# Fitting a minibinder to the helical face of a helicase

A binder for this site on a gammaproteobacterial helicase faces a problem of mixed chemistry. An exposed helix presents leucine, methionine and aromatic side chains, bordered by positively charged lysines and arginines. The oily middle is best kept out of water, while the charged border needs either water or polar partners.

Target sequence: MKFKLLLWALGFMMKRASRKNPTFQKTLEGQDLTFQLSSKDGVARHYIVKGKQVYPVAGTTTEPTFELSFSSATKGFEILTAKNTQEAFMRGVQEQNIVATGDLSKVMWFQTMTRAMKG

Starting binder, 73 residues: MKKKLKELKFYLTFMKIYEILYKAFEEYIEENGYDEDDDELFAPEIGMKILERAIKKYGSNSFDELYDAVEAA

Backbone model:
Amino acid sequence: MKFKLLLWALGFMMKRASRKNPTFQKTLEGQDLTFQLSSKDGVARHYIVKGKQVYPVAGTTTEPTFELSFSSATKGFEILTAKNTQEAFMRGVQEQNIVATGDLSKVMWFQTMTRAMKG
Amino acid sequence: MKKKLKELKFYLTFMKIYEILYKAFEEYIEENGYDEDDDELFAPEIGMKILERAIKKYGSNSFDELYDAVEAA
Repeated sequence: MKFKLLLWALGFMMKRASRKNPTFQKTLEGQDLTFQLSSKDGVARHYIVKGKQVYPVAGTTTEPTFELSFSSATKGFEILTAKNTQEAFMRGVQEQNIVATGDLSKVMWFQTMTRAMKG
Repeated sequence: MKKKLKELKFYLTFMKIYEILYKAFEEYIEENGYDEDDDELFAPEIGMKILERAIKKYGSNSFDELYDAVEAA
């Protein structure tokens, strides 16, 4: 349940940020993409970004712009709830607990977007 | 220093909201006999019912109000 609930809650956090956080709103300008967050043990959610809004969708999509696949739901939860998410993301990639696929330039956008959500 | 304080405030706010939601899901699961891994809990009808219950229990009327209340506490 932990990681499923986290991905569900993250959708509401991003939707709020799109309404209330000017720094986050700036990161959405000009973006038209779908990203997927998943774990190898079967948890998945994807997020449609267009029109400066975020639309969370349960489950997987076949053609996300990019996907971040966590080695397990436990690791996904730990990385996404870390105090320093940029550091946790980098370590996750280095330790092969995150595998990024698709348009990797948009993975950099994801890091910018998540950093903006904190401000 | 300012940036670190904002990041800490966000982290604490997010973790508290997550805790509130987690407790609301646990209560609903126990009351209704669901499996805690049942994807139906996150279907629009059920998930929104649980969310609305948690928001009202905390004295708010929307997710944004809940967020603001937790952040201010």

Every structure and ranking here comes from computation, and none from experiment. Each candidate carries edits to the binder and is compared with the reference, the best design so far.

## The binder's N-terminus and the target's basic edge

The first candidate changes K to S at position 2, a loop residue with no lasting target contact. It ranks higher and becomes the reference. Serine makes no lasting contact either, so the interface does not explain the gain.

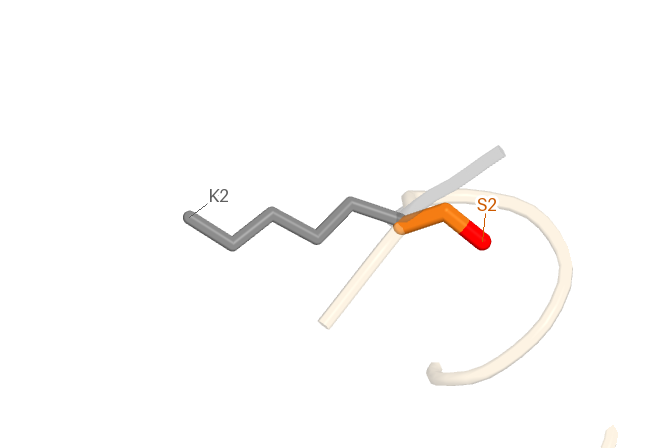
K to S at position 2, with the old side chain gray and the new one orange; target residues, blue in close-ups, are too distant to appear here. Only one of the repeated predictions is pictured each time, with dashes for its possible hydrogen bonds; the text counts only contacts that most of the models share.

Next comes D to T at position 64, in the third helix, where aspartate lies against target R16 and forms a salt bridge with R19. The candidate ranks lower. Threonine touches target R16 and K20 and hydrogen bonds to R19, but a neutral hydroxyl is probably a poor substitute for a negative charge among three basic residues.

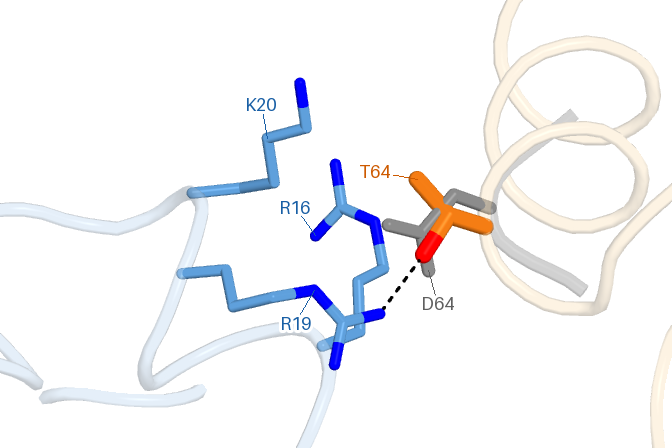
D to T at position 64, beside target R16, R19 and K20.

## Along the binder's first helix

Two edits arrive together: Y to H at position 11 and F to V at position 25. The tyrosine touches target A82 and K83 and hydrogen bonds to the backbone of T81, while the phenylalanine covers target M1, L5 and W8. The pair ranks higher, and both edits are carried forward. Histidine keeps the hydrogen bond, valine keeps all three partners, and binder F14 now reaches target A9 and L10. Smaller side chains may let the helix settle differently, though neither edit can be credited alone.

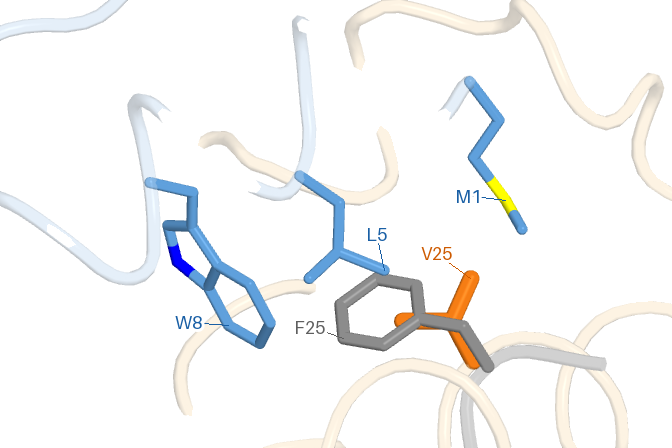
F to V at position 25, with target M1, L5 and W8.

M to F at position 15, which touches target T81, is combined with D to E at position 64, the partner of target R19. This ranks lower. Both new residues retain the old contacts, including the salt bridge, but binder F14 loses target A9 and L10. Either larger side chain could be disturbing the fit.

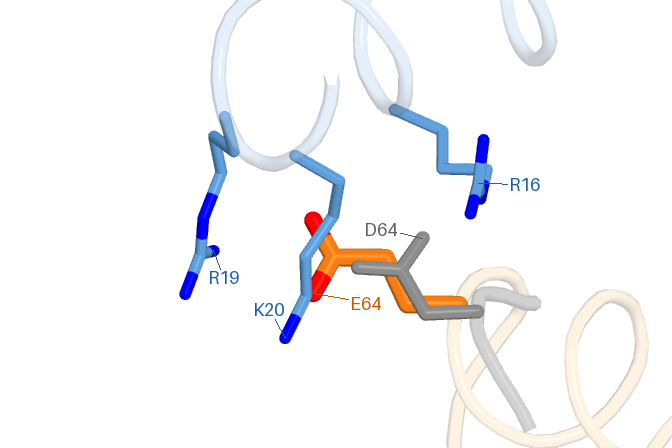
D to E at position 64, among target R16, R19 and K20.

The next candidate has E to R at position 7, which rests against target K118, and G to A at position 47, which grazes target W8. It ranks below the reference. Alanine packs against W8, but arginine only brushes target R115 and K118. Repulsion between positive charges is a plausible cause, although the alanine may also contribute.

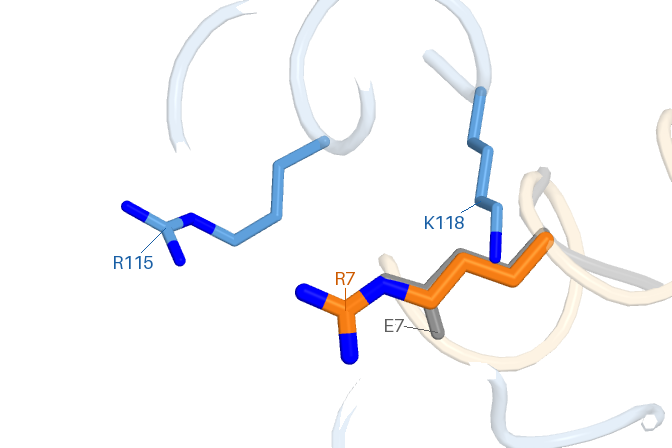
E to R at position 7, near target R115 and K118.

Binder F10 sits against target M13, M117 and K118, and binder Y22 against target M1 and L5. With F to Y at position 10 and Y to K at position 22, the ranking is about the same, and the reference stays. Tyrosine preserves the ring's contacts, and lysine still reaches target L5, presumably through its hydrocarbon stem.

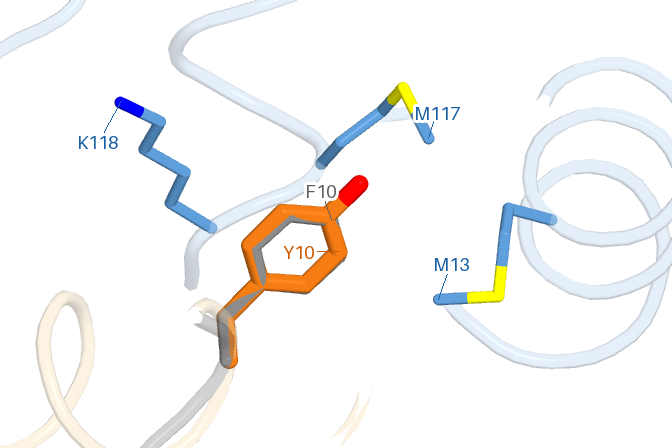
F to Y at position 10, against target M13, M117 and K118.

## The binder's loop and the target's termini

E to V at position 36 alters a loop residue that only skims target M1. The ranking hardly moves, and the edit is not kept. Valine is just as peripheral, which suggests that this position contributes little.

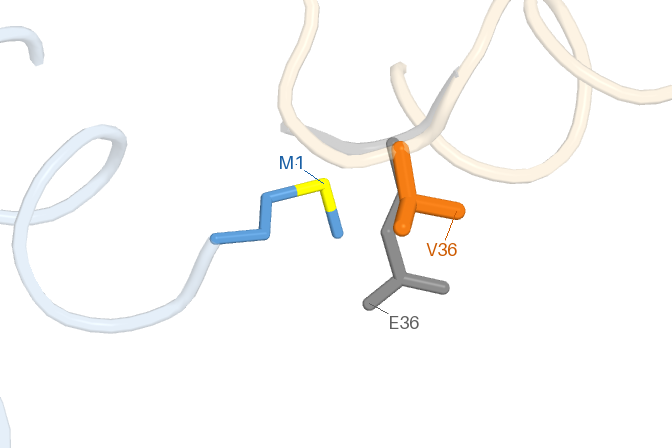
E to V at position 36, near target M1.

Another candidate combines F to N at position 10, D to E at position 37 and Y to Q at position 67. Both original rings touch target M13, and binder D37 hydrogen bonds to the backbone of target M1 and, through its own backbone, to target K4. The result ranks far lower. Asparagine bonds to the target backbone at K118 and G119 but leaves M13 and M117. Glutamine also leaves M13, and glutamate loses both loop hydrogen bonds. Uncovered methionines and a loosened loop could each be costly.

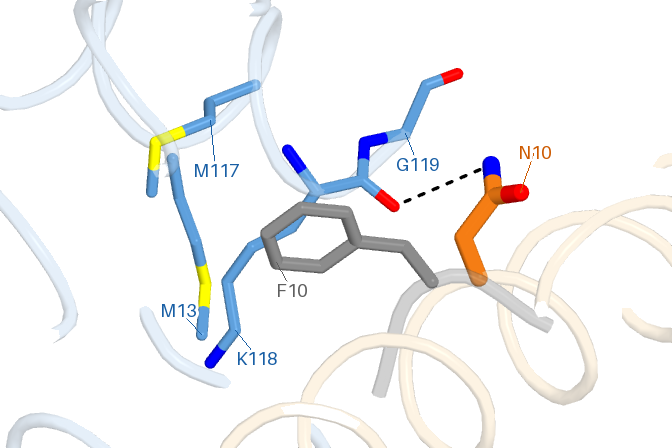
F to N at position 10, with target M13, M117, K118 and G119.

L to S at position 5, which has no regular target partner, accompanies Y to Q at position 22 and E to V at position 36, both near target M1. This candidate is roughly level with the reference and is set aside. Glutamine keeps target L5 and valine now packs against M1, while binder D37 loses its bond to that methionine. Small gains and losses may cancel.

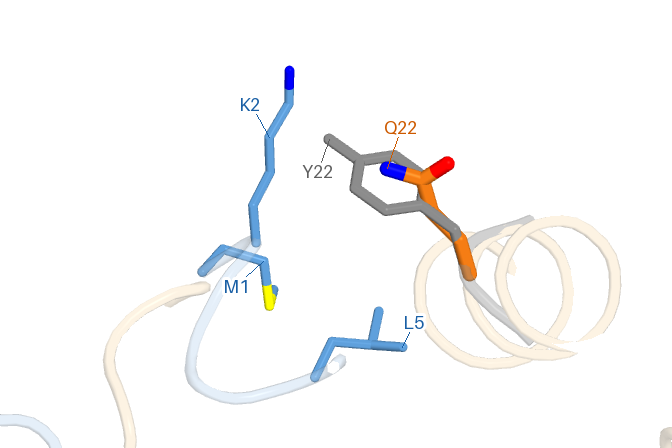
Y to Q at position 22, beside target M1, K2 and L5.

The next edits are D to I at position 37, F to V at position 42 and Y to M at position 67. Binder D37 bonds to the target's N-terminal end, and binder Y67 touches target M13 and R16. Binder F42 spans target M1, K4, L5 and W8, with a backbone hydrogen bond to R45. The combination ranks far lower. Methionine keeps the tyrosine's partners, but isoleucine loses the aspartate's hydrogen bonds and valine contacts only target W8. The contacts point toward the loop, without isolating one edit.

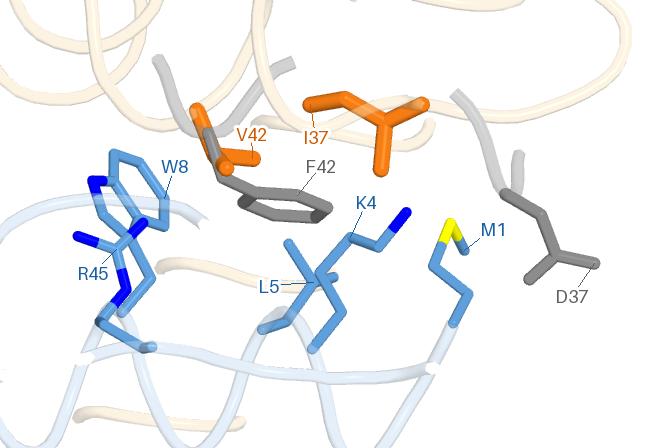
F to V at position 42 and D to I at position 37, with target M1, K4, L5, W8 and R45.

F to W at position 42 enlarges that same ring between target M1, K4, L5 and W8, with no accompanying edit. It ranks lower. Tryptophan loses target W8 and R45, binder D37 loses its hydrogen bonds, and binder D39 loses its salt bridge to target K4. The larger ring appears to displace the surrounding loop.

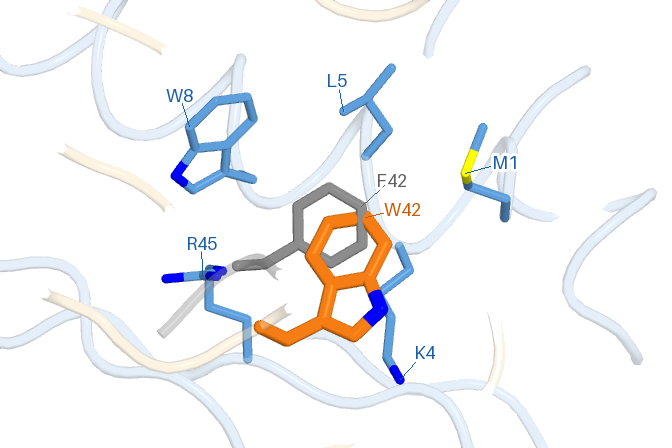
F to W at position 42, among target M1, K4, L5, W8 and R45.

## The aromatic middle and its charged border

I to T at position 29, L to F at position 51 and D to A at position 68 are made together. The original residues respectively graze target M1, pack against W8 and F12, and pair with R16. A lower ranking follows. Phenylalanine keeps both aromatic partners, while threonine and alanine have no lasting contact. The missing salt bridge is a likely cost, though crowding at position 51 is also possible.

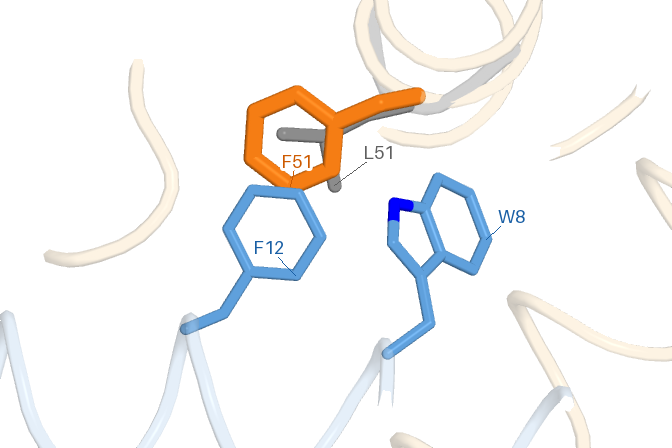
L to F at position 51, against target W8 and F12.

Binder F14 lies on target L6, A9, L10 and M13. F to K at position 14 is joined by F to E at position 42 and Y to Q at position 67, whose rings cover the target around L5 and M13, respectively. The candidate ranks far lower. Its placement on the target is too uncertain to assign contacts, but three polar replacements probably remove too much hydrophobic surface.

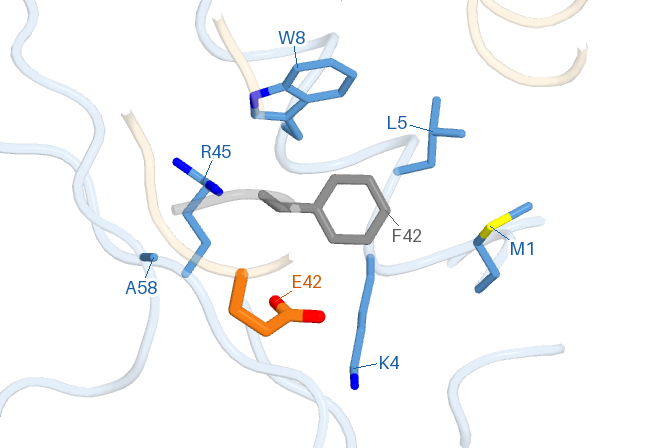
F to E at position 42, overlaid on the reference's pose near target M1, K4, L5, W8, R45 and A58.

In the third helix, F to H at position 63 is paired with D to S at position 64. The phenylalanine touches target F12, M13 and R16, and the aspartate pairs with target R19. This also falls far below the reference, and no reliable arrangement of the complex emerges. A more polar ring and a missing charge may together undermine this end of the interface.

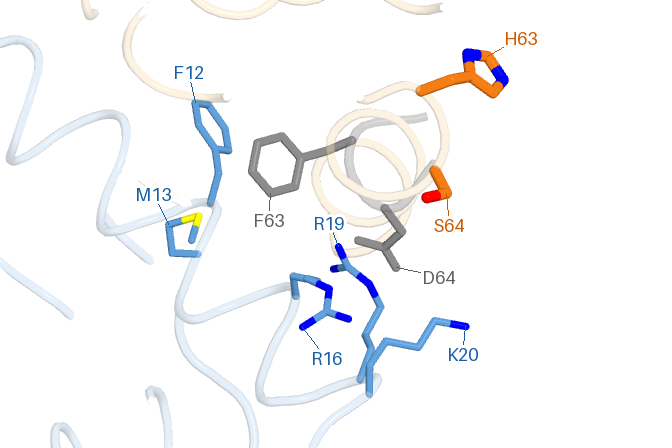
F to H at position 63 and D to S at position 64, overlaid on the reference's pose beside target F12, M13, R16, R19 and K20.

D to G at position 64 removes the side chain that meets target R16, R19 and K20. This single edit ranks far lower. Glycine retains only a marginal contact with R16. The lost salt bridge and packing, perhaps compounded by glycine's tendency to destabilize helices, would explain a larger drop than with threonine.

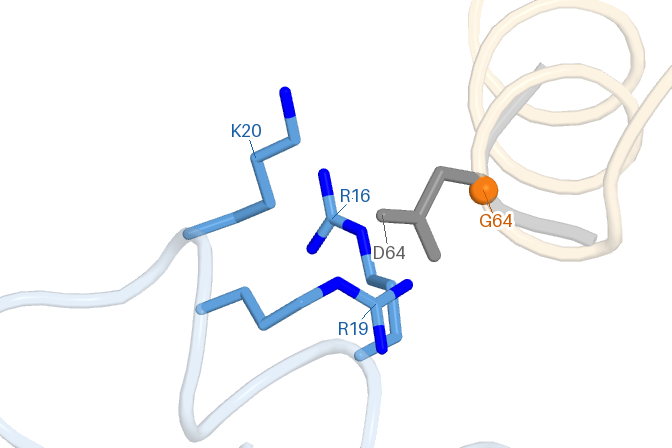
D to G at position 64, with target R16, R19 and K20.

## The rim of the interface

F to Y at position 10 and Y to L at position 22 are tried with E to R at position 40. The first ring touches target M13, M117 and K118, the second touches M1 and L5, and the glutamate has no regular partner. The ranking is essentially unchanged, so the reference stands. Tyrosine again keeps the ring's contacts, leucine reaches target L5, and arginine stays clear. The packing that matters seems to survive.

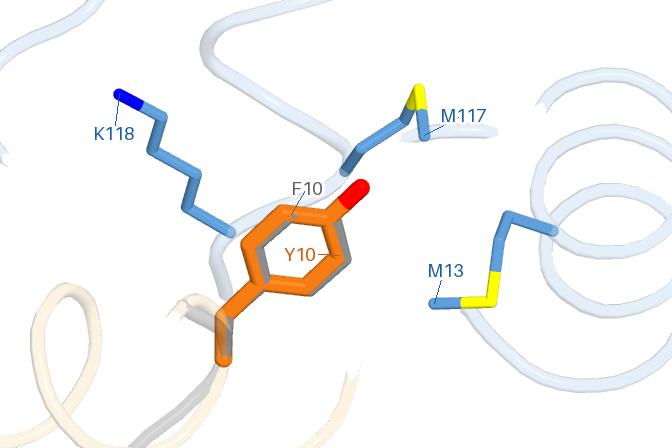
F to Y at position 10, beside target M13, M117 and K118.

Another candidate carries K to E at position 4, I to A at position 29 and E to D at position 52. Of the original residues, only the isoleucine reaches the target, faintly, at M1. The candidate ranks higher, and all three edits enter the reference. None of the new residues makes a lasting contact, so the cause is unclear. A more negative binder might suit this basic site.

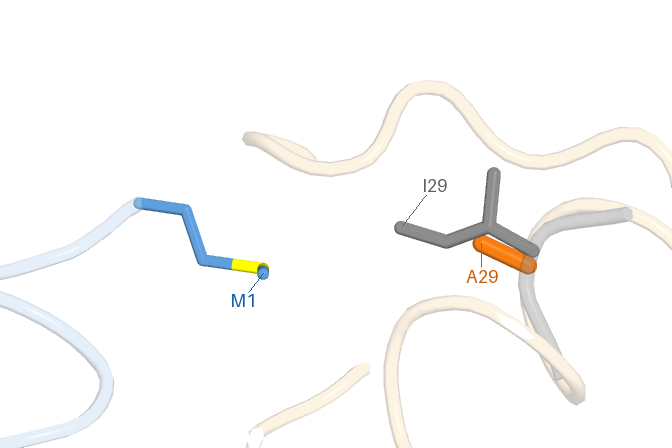
I to A at position 29, near target M1.

H to Y at position 11 restores the starting residue, alongside Y to K at position 22. In this reference, histidine only brushes target T81, A82 and K83, while binder Y22 rests on target M1 and L5. The two designs rank about equally, and the reference is retained. The restored tyrosine packs against target T81 and K83, and lysine keeps M1 and L5, suggesting that both positions are tolerant.

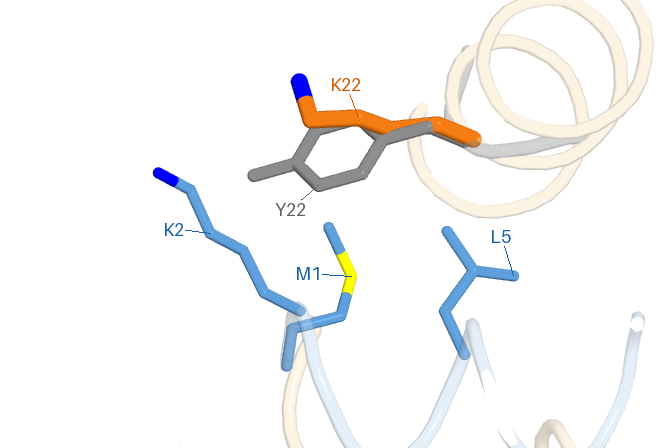
Y to K at position 22, with target M1, K2 and L5.

## The interface as a whole

The best design ranks far higher than the start, and its interface is predicted with confidence. Its new residues are S2, E4, H11, V25, A29 and D52.

Final sequence: MSKELKELKFHLTFMKIYEILYKAVEEYAEENGYDEDDDELFAPEIGMKILDRAIKKYGSNSFDELYDAVEAA

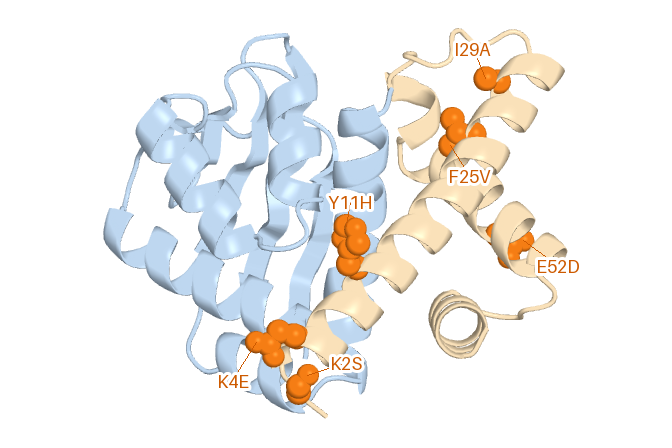
The final complex, with the target pale blue, the binder pale orange and side chains that differ from the start as orange spheres.

The predictions favor a continuous hydrophobic cover for the target's N-terminal helix. Binder rings F10, F14, F63 and Y67 surround target M13, with tyrosine also tolerated at position 10. Binder L21, V25, M48, I50 and L51 cover target W8 and F12. Binder Y18, never edited, packs against target L5, L6 and F77 and bonds to the backbone of K2. In the binder's loop, position 42 favors phenylalanine over the bulkier tryptophan.

Around this cover, the predictions favor acidic side chains facing the target's basic ones. The clearest case is aspartate at binder position 64, opposite target R19. Support for binder E7, D37, D39 and D68 is less direct, coming from contacts and combined edits. Binder positions 11, 22 and 36 leave room for variation. The edits to avoid are those seen in lower-ranking candidates: polar replacements for the central rings, a resized residue at position 42, loss of the short acidic side chains, and added positive charge facing target R115 and K118.